Interviewer: The target is type I restriction endonuclease subunit R from Cyclobacteriaceae, possibly a single domain of it: MNQEDFPPFPFPQLTIPTFEPRLDFKEDKWWIFDSLRKKFLVLTPEEWVRQHWIQFLILGKNYPKGLFSIEKGMKYNSLQKRTDVLVFDRNGLPYLLIECKAPEVKLNAQVLSQAMTYLHRIECPHLILSNGLNHLVFSWSEKENKLLQSQDLPKSPN

The starting design is an 87-residue minibinder: MKLIIKAKIDDPEAMEKMKEKVKEFFSQFDGITEEDAENFIEIVEVFIKYYPGKDVEFNYSPNGKPFRAPIEQDGEERLIKLELIAQ

This is the structural model for those sequences.
Amino acid sequence: MNQEDFPPFPFPQLTIPTFEPRLDFKEDKWWIFDSLRKKFLVLTPEEWVRQHWIQFLILGKNYPKGLFSIEKGMKYNSLQKRTDVLVFDRNGLPYLLIECKAPEVKLNAQVLSQAMTYLHRIECPHLILSNGLNHLVFSWSEKENKLLQSQDLPKSPN
Amino acid sequence: MKLIIKAKIDDPEAMEKMKEKVKEFFSQFDGITEEDAENFIEIVEVFIKYYPGKDVEFNYSPNGKPFRAPIEQDGEERLIKLELIAQ
């Protein structure tokens, strides 16, 4: 593809570490390759945020790709929203939920409440709520018997 | 800076005292409006609902600005700092 054929790329730079996306432009839309589903998805502002988190956790934080939710074989698939990223621990239990929002969406109590309803139902100990520019990380600490708003991401699951 | 809030939802006097404590805590910082404090209180109420009887610990940045995720593009490790967002 030469430079005259490049359409505008309307997705902002995020505060999540960058990666090299596989992009395609067809049907007047941008598409992005999802390495978990092994197919191209229509690129939306929210999908842009989601793909940044997926790649950062896998490449930057050494999260095993096989522990991310996929369409088949997962007993929590029917509970997972399309926009969520759910990572499991090595025992097959929910470990980290990432609720991705478009960058223009404000991270407020309403957005948090929607994420917490799901987090509580699946008993997931870690939550990242992110619009790609701002991020909230919450972790349940069994040792301290309290909920922590963390400044660090949870470690890769054992 | 740490703010520890007891998660008790069914005691109106404790809830009102929690709101006063949050507002007093934020009054220490320049650039934090009363609306910012009210938005944070609404977030705390969500956590009290889902974690009744548990402590919730927040690590607040004094200027309320969102932290950037670290970028590792030049071989330097940079940490993600994630904080509660104030408007």

How does it sit?

Designer: Every structure and binding effect here is computed, not measured. The binder's second helix lays Ile43, Val46, Phe47 and Tyr50 against a target helix that includes Ala109, Leu112, Met116 and His120. The following loop and second strand pair their backbone with the target's strand at Leu147 and Gln149.

Interviewer: In the first round, does Tyr50Phe do anything to binding at all?

Designer: Yes, it strengthens predicted binding and becomes the running best. The ring still rests against the target's Met116, Thr117 and His120, but the hydrogen bond to Thr117 goes with the hydroxyl. Perhaps that bond doesn't repay the cost of taking a polar group out of water.

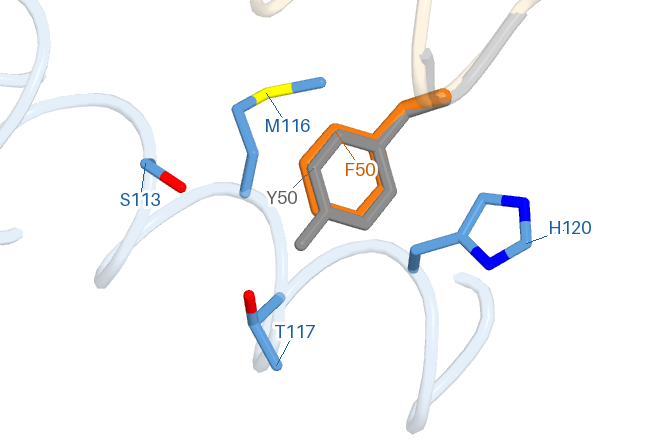
Tyr50Phe beside target Met116, Thr117 and His120, with the old side chain gray, the new one orange and target residues blue. Throughout, dashed lines are the polar contacts of just the one model drawn; some don't hold up in repeat predictions, and the text doesn't count them.

Interviewer: With Phe50 kept, what does Asn39Asp/Pro66Ile/Arg78Ala do to the strength of the complex?

Designer: It's predicted to weaken it, so it's dropped. The binder's helical Asn39 and loop residue Pro66 have no lasting target contact, and Arg78, in its fourth strand, only grazes target Thr15. The variant can't be placed reliably, and those contacts don't explain why.

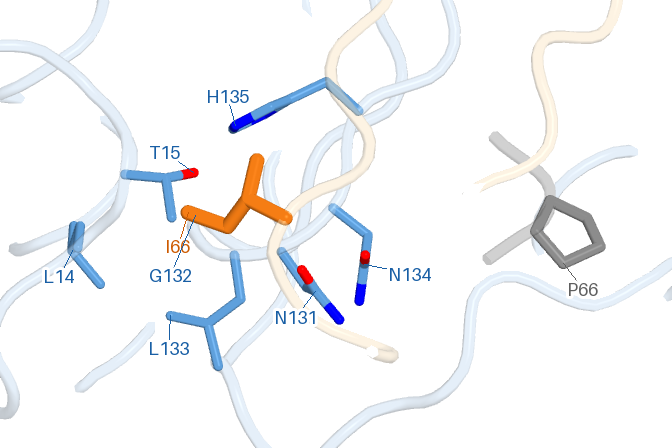
Pro66Ile, overlaid on the earlier design's pose, near target Leu14, Thr15 and Asn131 through His135.

Interviewer: Does Glu57Pro reduce how well the binder holds on?

Designer: Yes, the modelled hold is reduced, with no dependable arrangement left. Glu57, in the binder's second strand, forms a salt bridge with target Lys146 and backbone hydrogen bonds with Leu147 and Gln149. Proline lacks both the charge and a backbone amide hydrogen, so it probably disrupts both interactions.

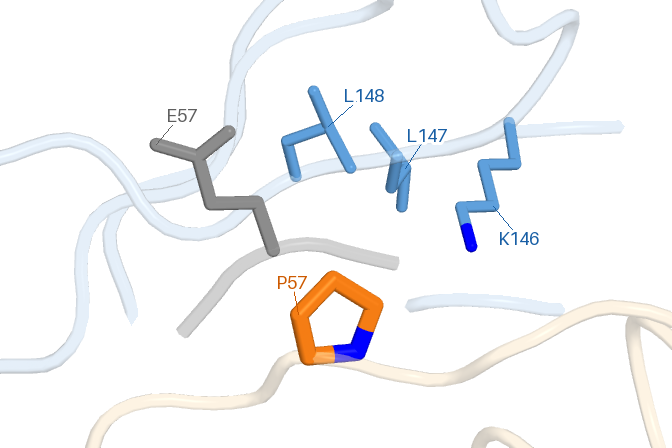
Glu57Pro beside target Lys146, Leu147 and Leu148.

Interviewer: Should Phe50Met/Phe67Val/Arg68Gln be avoided?

Designer: Yes, predicted binding drops sharply, and the binder's placement becomes uncertain. A flexible chain replaces the ring lying on the target helix. In the binder's third strand, Phe67 only brushes target His135, and Arg68 has no regular partner. Losing the Phe50 ring is a plausible cause, but this round doesn't isolate it.

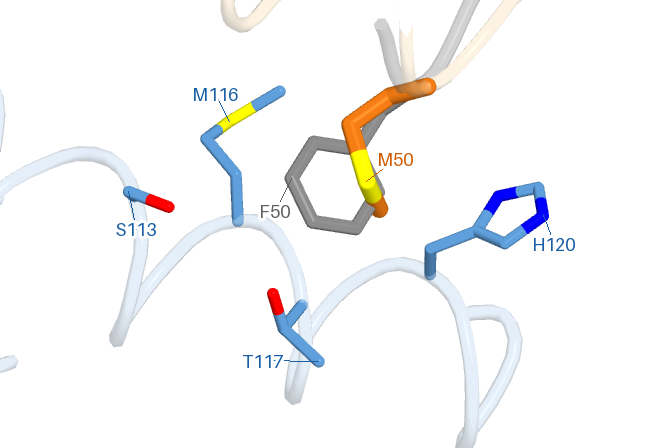
Phe50Met with target Met116, Thr117 and His120.

Interviewer: Does Val46Trp/Phe67Leu/Arg78Trp affect binding?

Designer: Yes, it greatly weakens computed binding, leaving no trustworthy fit. The binder's helical Val46 nestles among target Ala109, Leu112, Ser113 and Met116, where tryptophan may be too bulky. The two strand changes lie at the fringe, though they could contribute.

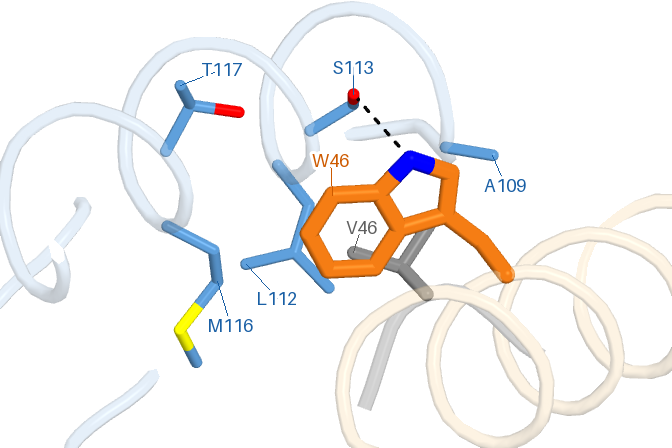
Val46Trp among target Ala109, Leu112, Ser113 and Met116.

Interviewer: What does Tyr51Phe/Leu79Asp/Lys81Glu do to the complex?

Designer: It weakens it in the prediction, and the new contacts are unclear. Binder Tyr51, in the loop after the helix, lies against target Met116, Trp140 and Leu147. In the fourth strand, Lys81 touches target Gln151, while Leu79 has no consistent contact. Either the missing hydroxyl or the added negative charges could be responsible.

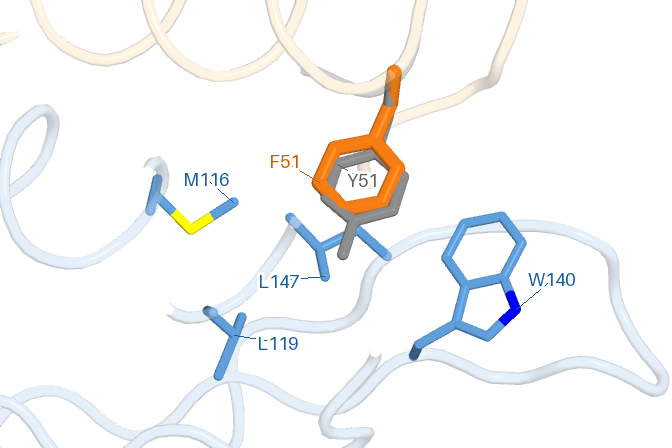
Tyr51Phe near target Met116, Trp140 and Leu147.

Interviewer: Does Phe50Trp loosen the binder's hold?

Designer: Yes, the expected hold is weaker, and no clear docking emerges. Tryptophan is still aromatic, but its larger double ring may not fit where phenylalanine meets target Met116, Thr117 and His120.

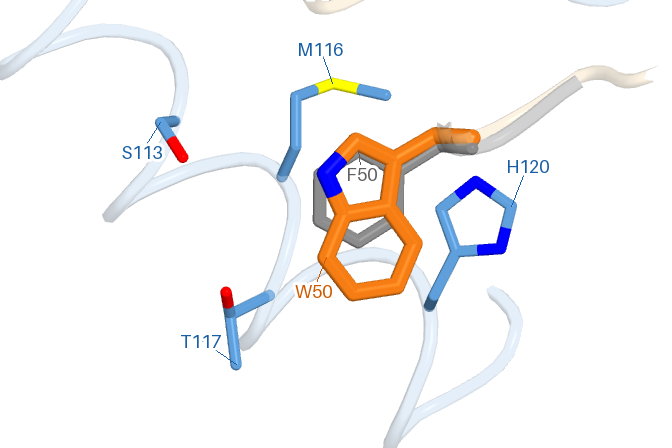
Phe50Trp beside target Met116, Thr117 and His120.

Interviewer: Is Phe47Tyr/Lys54Arg/Leu82Val one to avoid?

Designer: Yes, modelled binding falls steeply, without a reliable bound structure. Binder Phe47 sits among the target's hydrophobic Leu112, Met116, Phe138 and Leu147, where burying a hydroxyl could be costly. But loop residue Lys54 also touches target Trp140 and hydrogen-bonds to Asn145, and strand residue Leu82 skims target Gln149 and Gln151, so the cause stays open.

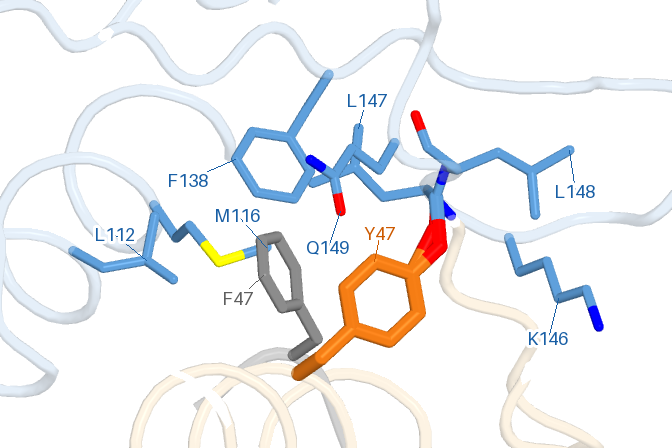
Phe47Tyr among target Leu112, Met116, Phe138 and Leu147.

Interviewer: Does Glu42Tyr make any difference?

Designer: Yes, predicted binding is much weaker, and the binder has no clear position. Glu42, on its second helix, scarcely reaches target Ala109. The change trades a charge for a bulky ring, but so faint a contact doesn't explain so large a loss.

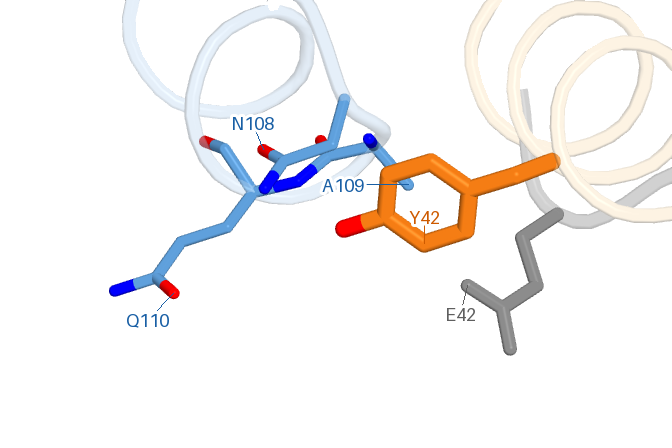
Glu42Tyr, overlaid on the earlier design's pose, near target Asn108, Ala109 and Gln110.

Interviewer: What does Phe50Leu do to the strength of the complex?

Designer: It weakens the modelled complex greatly, leaving its geometry uncertain. Leucine is hydrophobic too, which suggests that target Met116, Thr117 and His120 favor the flat face and reach of phenylalanine over a shorter, branched chain.

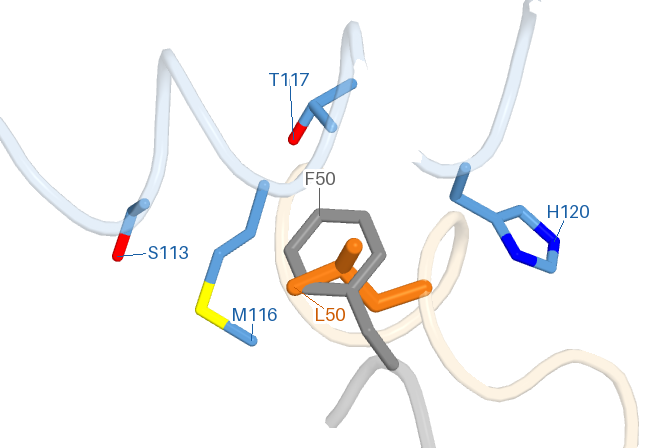
Phe50Leu with target Met116, Thr117 and His120.

Interviewer: Does Tyr51Leu/Asn59Leu/Ala69Tyr reduce the hold?

Designer: Yes, the computed hold is far weaker, with no convincing fit. The binder loses the ring beside target Trp140, and also the Asn59 side chain that hydrogen-bonds from its second strand to the backbone of target Gln149. Ala69, in the third strand, has no stable contact to lose. This round can't separate their effects.

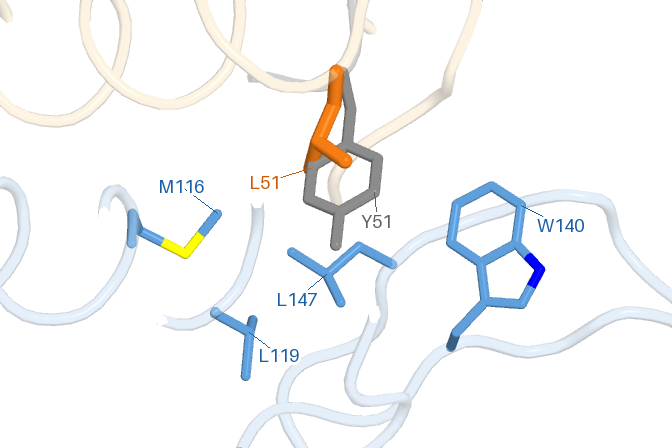
Tyr51Leu near target Met116, Trp140 and Leu147.

Interviewer: Should Phe47Met/Phe50Leu/Arg78Lys be avoided?

Designer: Yes, predicted binding drops heavily, and the placement is unresolved. Two rings facing the target helix disappear, while peripheral position 78 keeps its charge. Phe50Leu already does comparable harm alone, so this says little about the other changes.

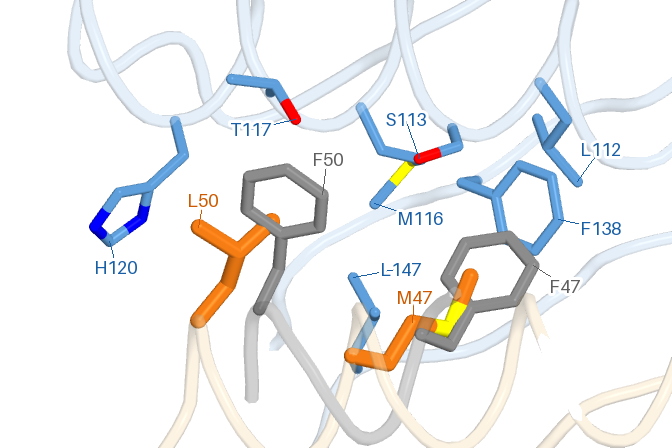
Phe47Met and Phe50Leu with target Leu112, Met116, His120, Phe138 and Leu147.

Interviewer: Does Ile43Met/Phe50His/Asn59Leu do anything to binding?

Designer: Yes, it's expected to weaken it severely, and no reliable interface appears. Binder Ile43 touches target Ala109 and Leu112, where methionine would be longer and more flexible. Histidine makes the ring at 50 smaller and more polar, and leucine at 59 can't form a side-chain hydrogen bond. Any of these might matter.

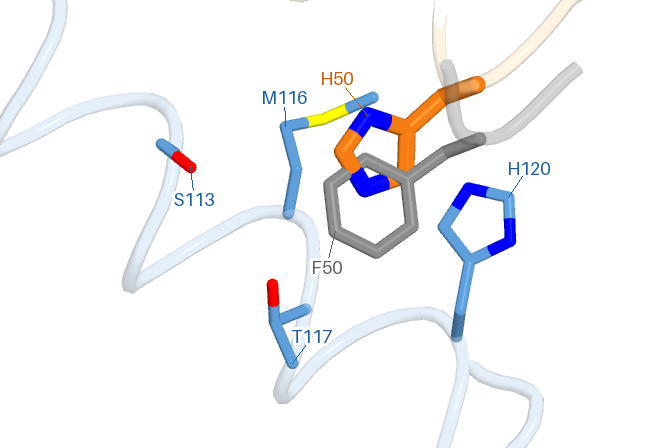
Phe50His beside target Met116, Thr117 and His120.

Interviewer: What does Tyr51Ile do to the complex?

Designer: It's predicted to weaken it greatly, with no settled way of docking. Isoleucine is short and branches near the backbone, so it probably can't span target Met116, Trp140 and Leu147 as tyrosine does.

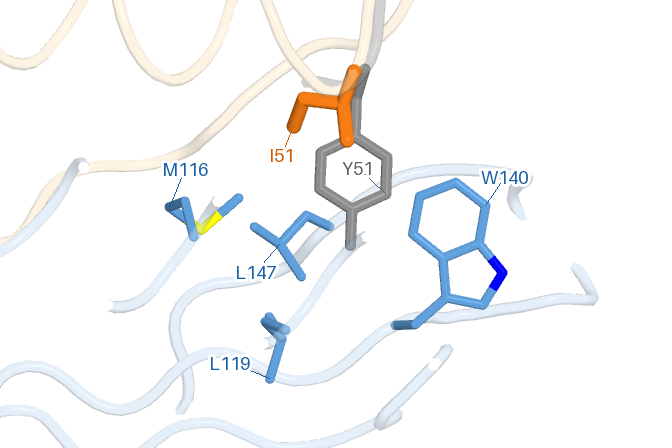
Tyr51Ile near target Met116, Trp140 and Leu147.

Interviewer: Does Tyr51Leu on its own reduce the hold?

Designer: Yes, the modelled hold is far weaker, and the fit is again uncertain. Moving the branch outward doesn't help, which suggests that the patch around target Trp140 needs tyrosine's ring or reach. This change could by itself account for the loss in the earlier round containing it.

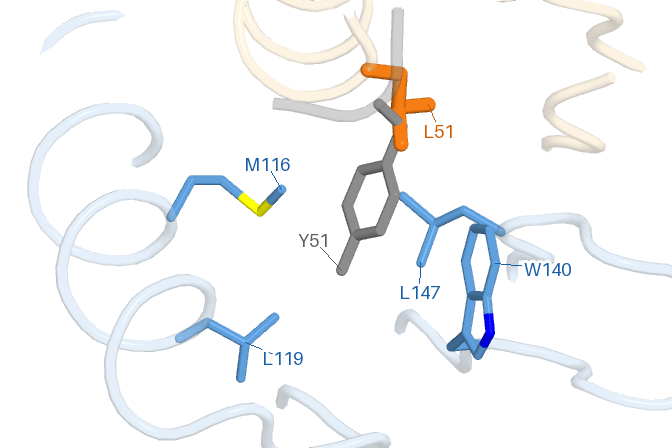
Tyr51Leu with target Met116, Leu119, Trp140 and Leu147.

Interviewer: The running best carries only Tyr50Phe. Should adding Lys6Gly/Glu38Gln/Pro70Val be avoided?

Designer: No, it boosts predicted binding greatly, and all three changes are kept. They lie in the binder's first strand, second helix and third strand, respectively, and none holds a target contact before or after. Yet the binder shifts. Its Asn39 gains a hydrogen bond to the backbone of target Ala109, and its Asn59 settles against target Gln149. Meanwhile Ile43, Val46 and Phe47 lose touch with target Leu112, Ala109 and Met116, respectively.

Valine generally suits a strand better than proline, so an effect through the fold is plausible. Still, the contacts don't establish a cause, and no single change can take the credit.

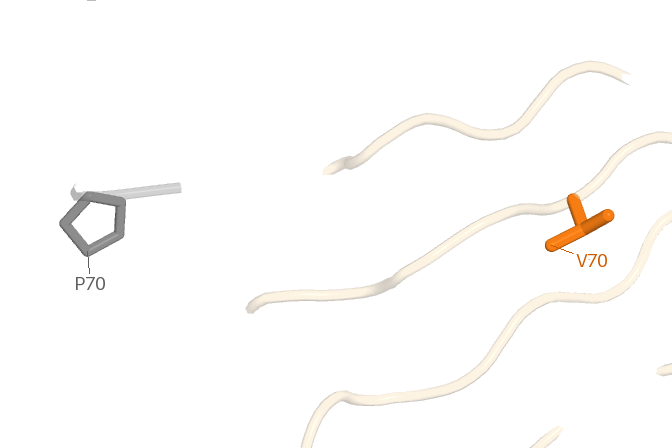
Pro70Val, with the old binder laid onto the new pose and no target residue close enough to draw.

Interviewer: Which design comes out best overall?

Designer: The one carrying Lys6Gly/Glu38Gln/Tyr50Phe/Pro70Val, predicted to bind far better than the start: MKLIIGAKIDDPEAMEKMKEKVKEFFSQFDGITEEDAQNFIEIVEVFIKFYPGKDVEFNYSPNGKPFRAVIEQDGEERLIKLELIAQ

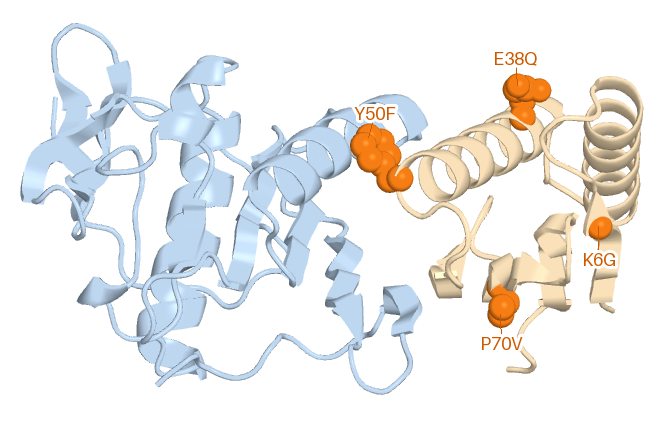
The whole final complex, with the target pale blue, the binder pale orange and side chains that differ from the start as orange spheres.

Interviewer: So what does this target want from a binder?

Designer: The predictions favor a hydrophobic face next to a paired strand. On the binder, that means compact Ile43 and Val46 against the target helix, Phe47 reaching target Phe138 and Leu147, and Tyr51 beside target Trp140. At 50, phenylalanine does better than tyrosine, tryptophan or leucine. Binder Asp55, Glu57 and Asn59 supply backbone hydrogen bonds, Glu57 complements the charge of target Lys146, and polar Asn39 and Lys54 add hydrogen bonds at either end of the hydrophobic face. Gly6, Gln38 and Val70 are best kept as a set.

The predictions argue against leucine or isoleucine at 51, proline at 57 and tyrosine at 42. Extra bulk at 46 and a hydroxyl at 47 also look risky, though those appear only alongside other changes.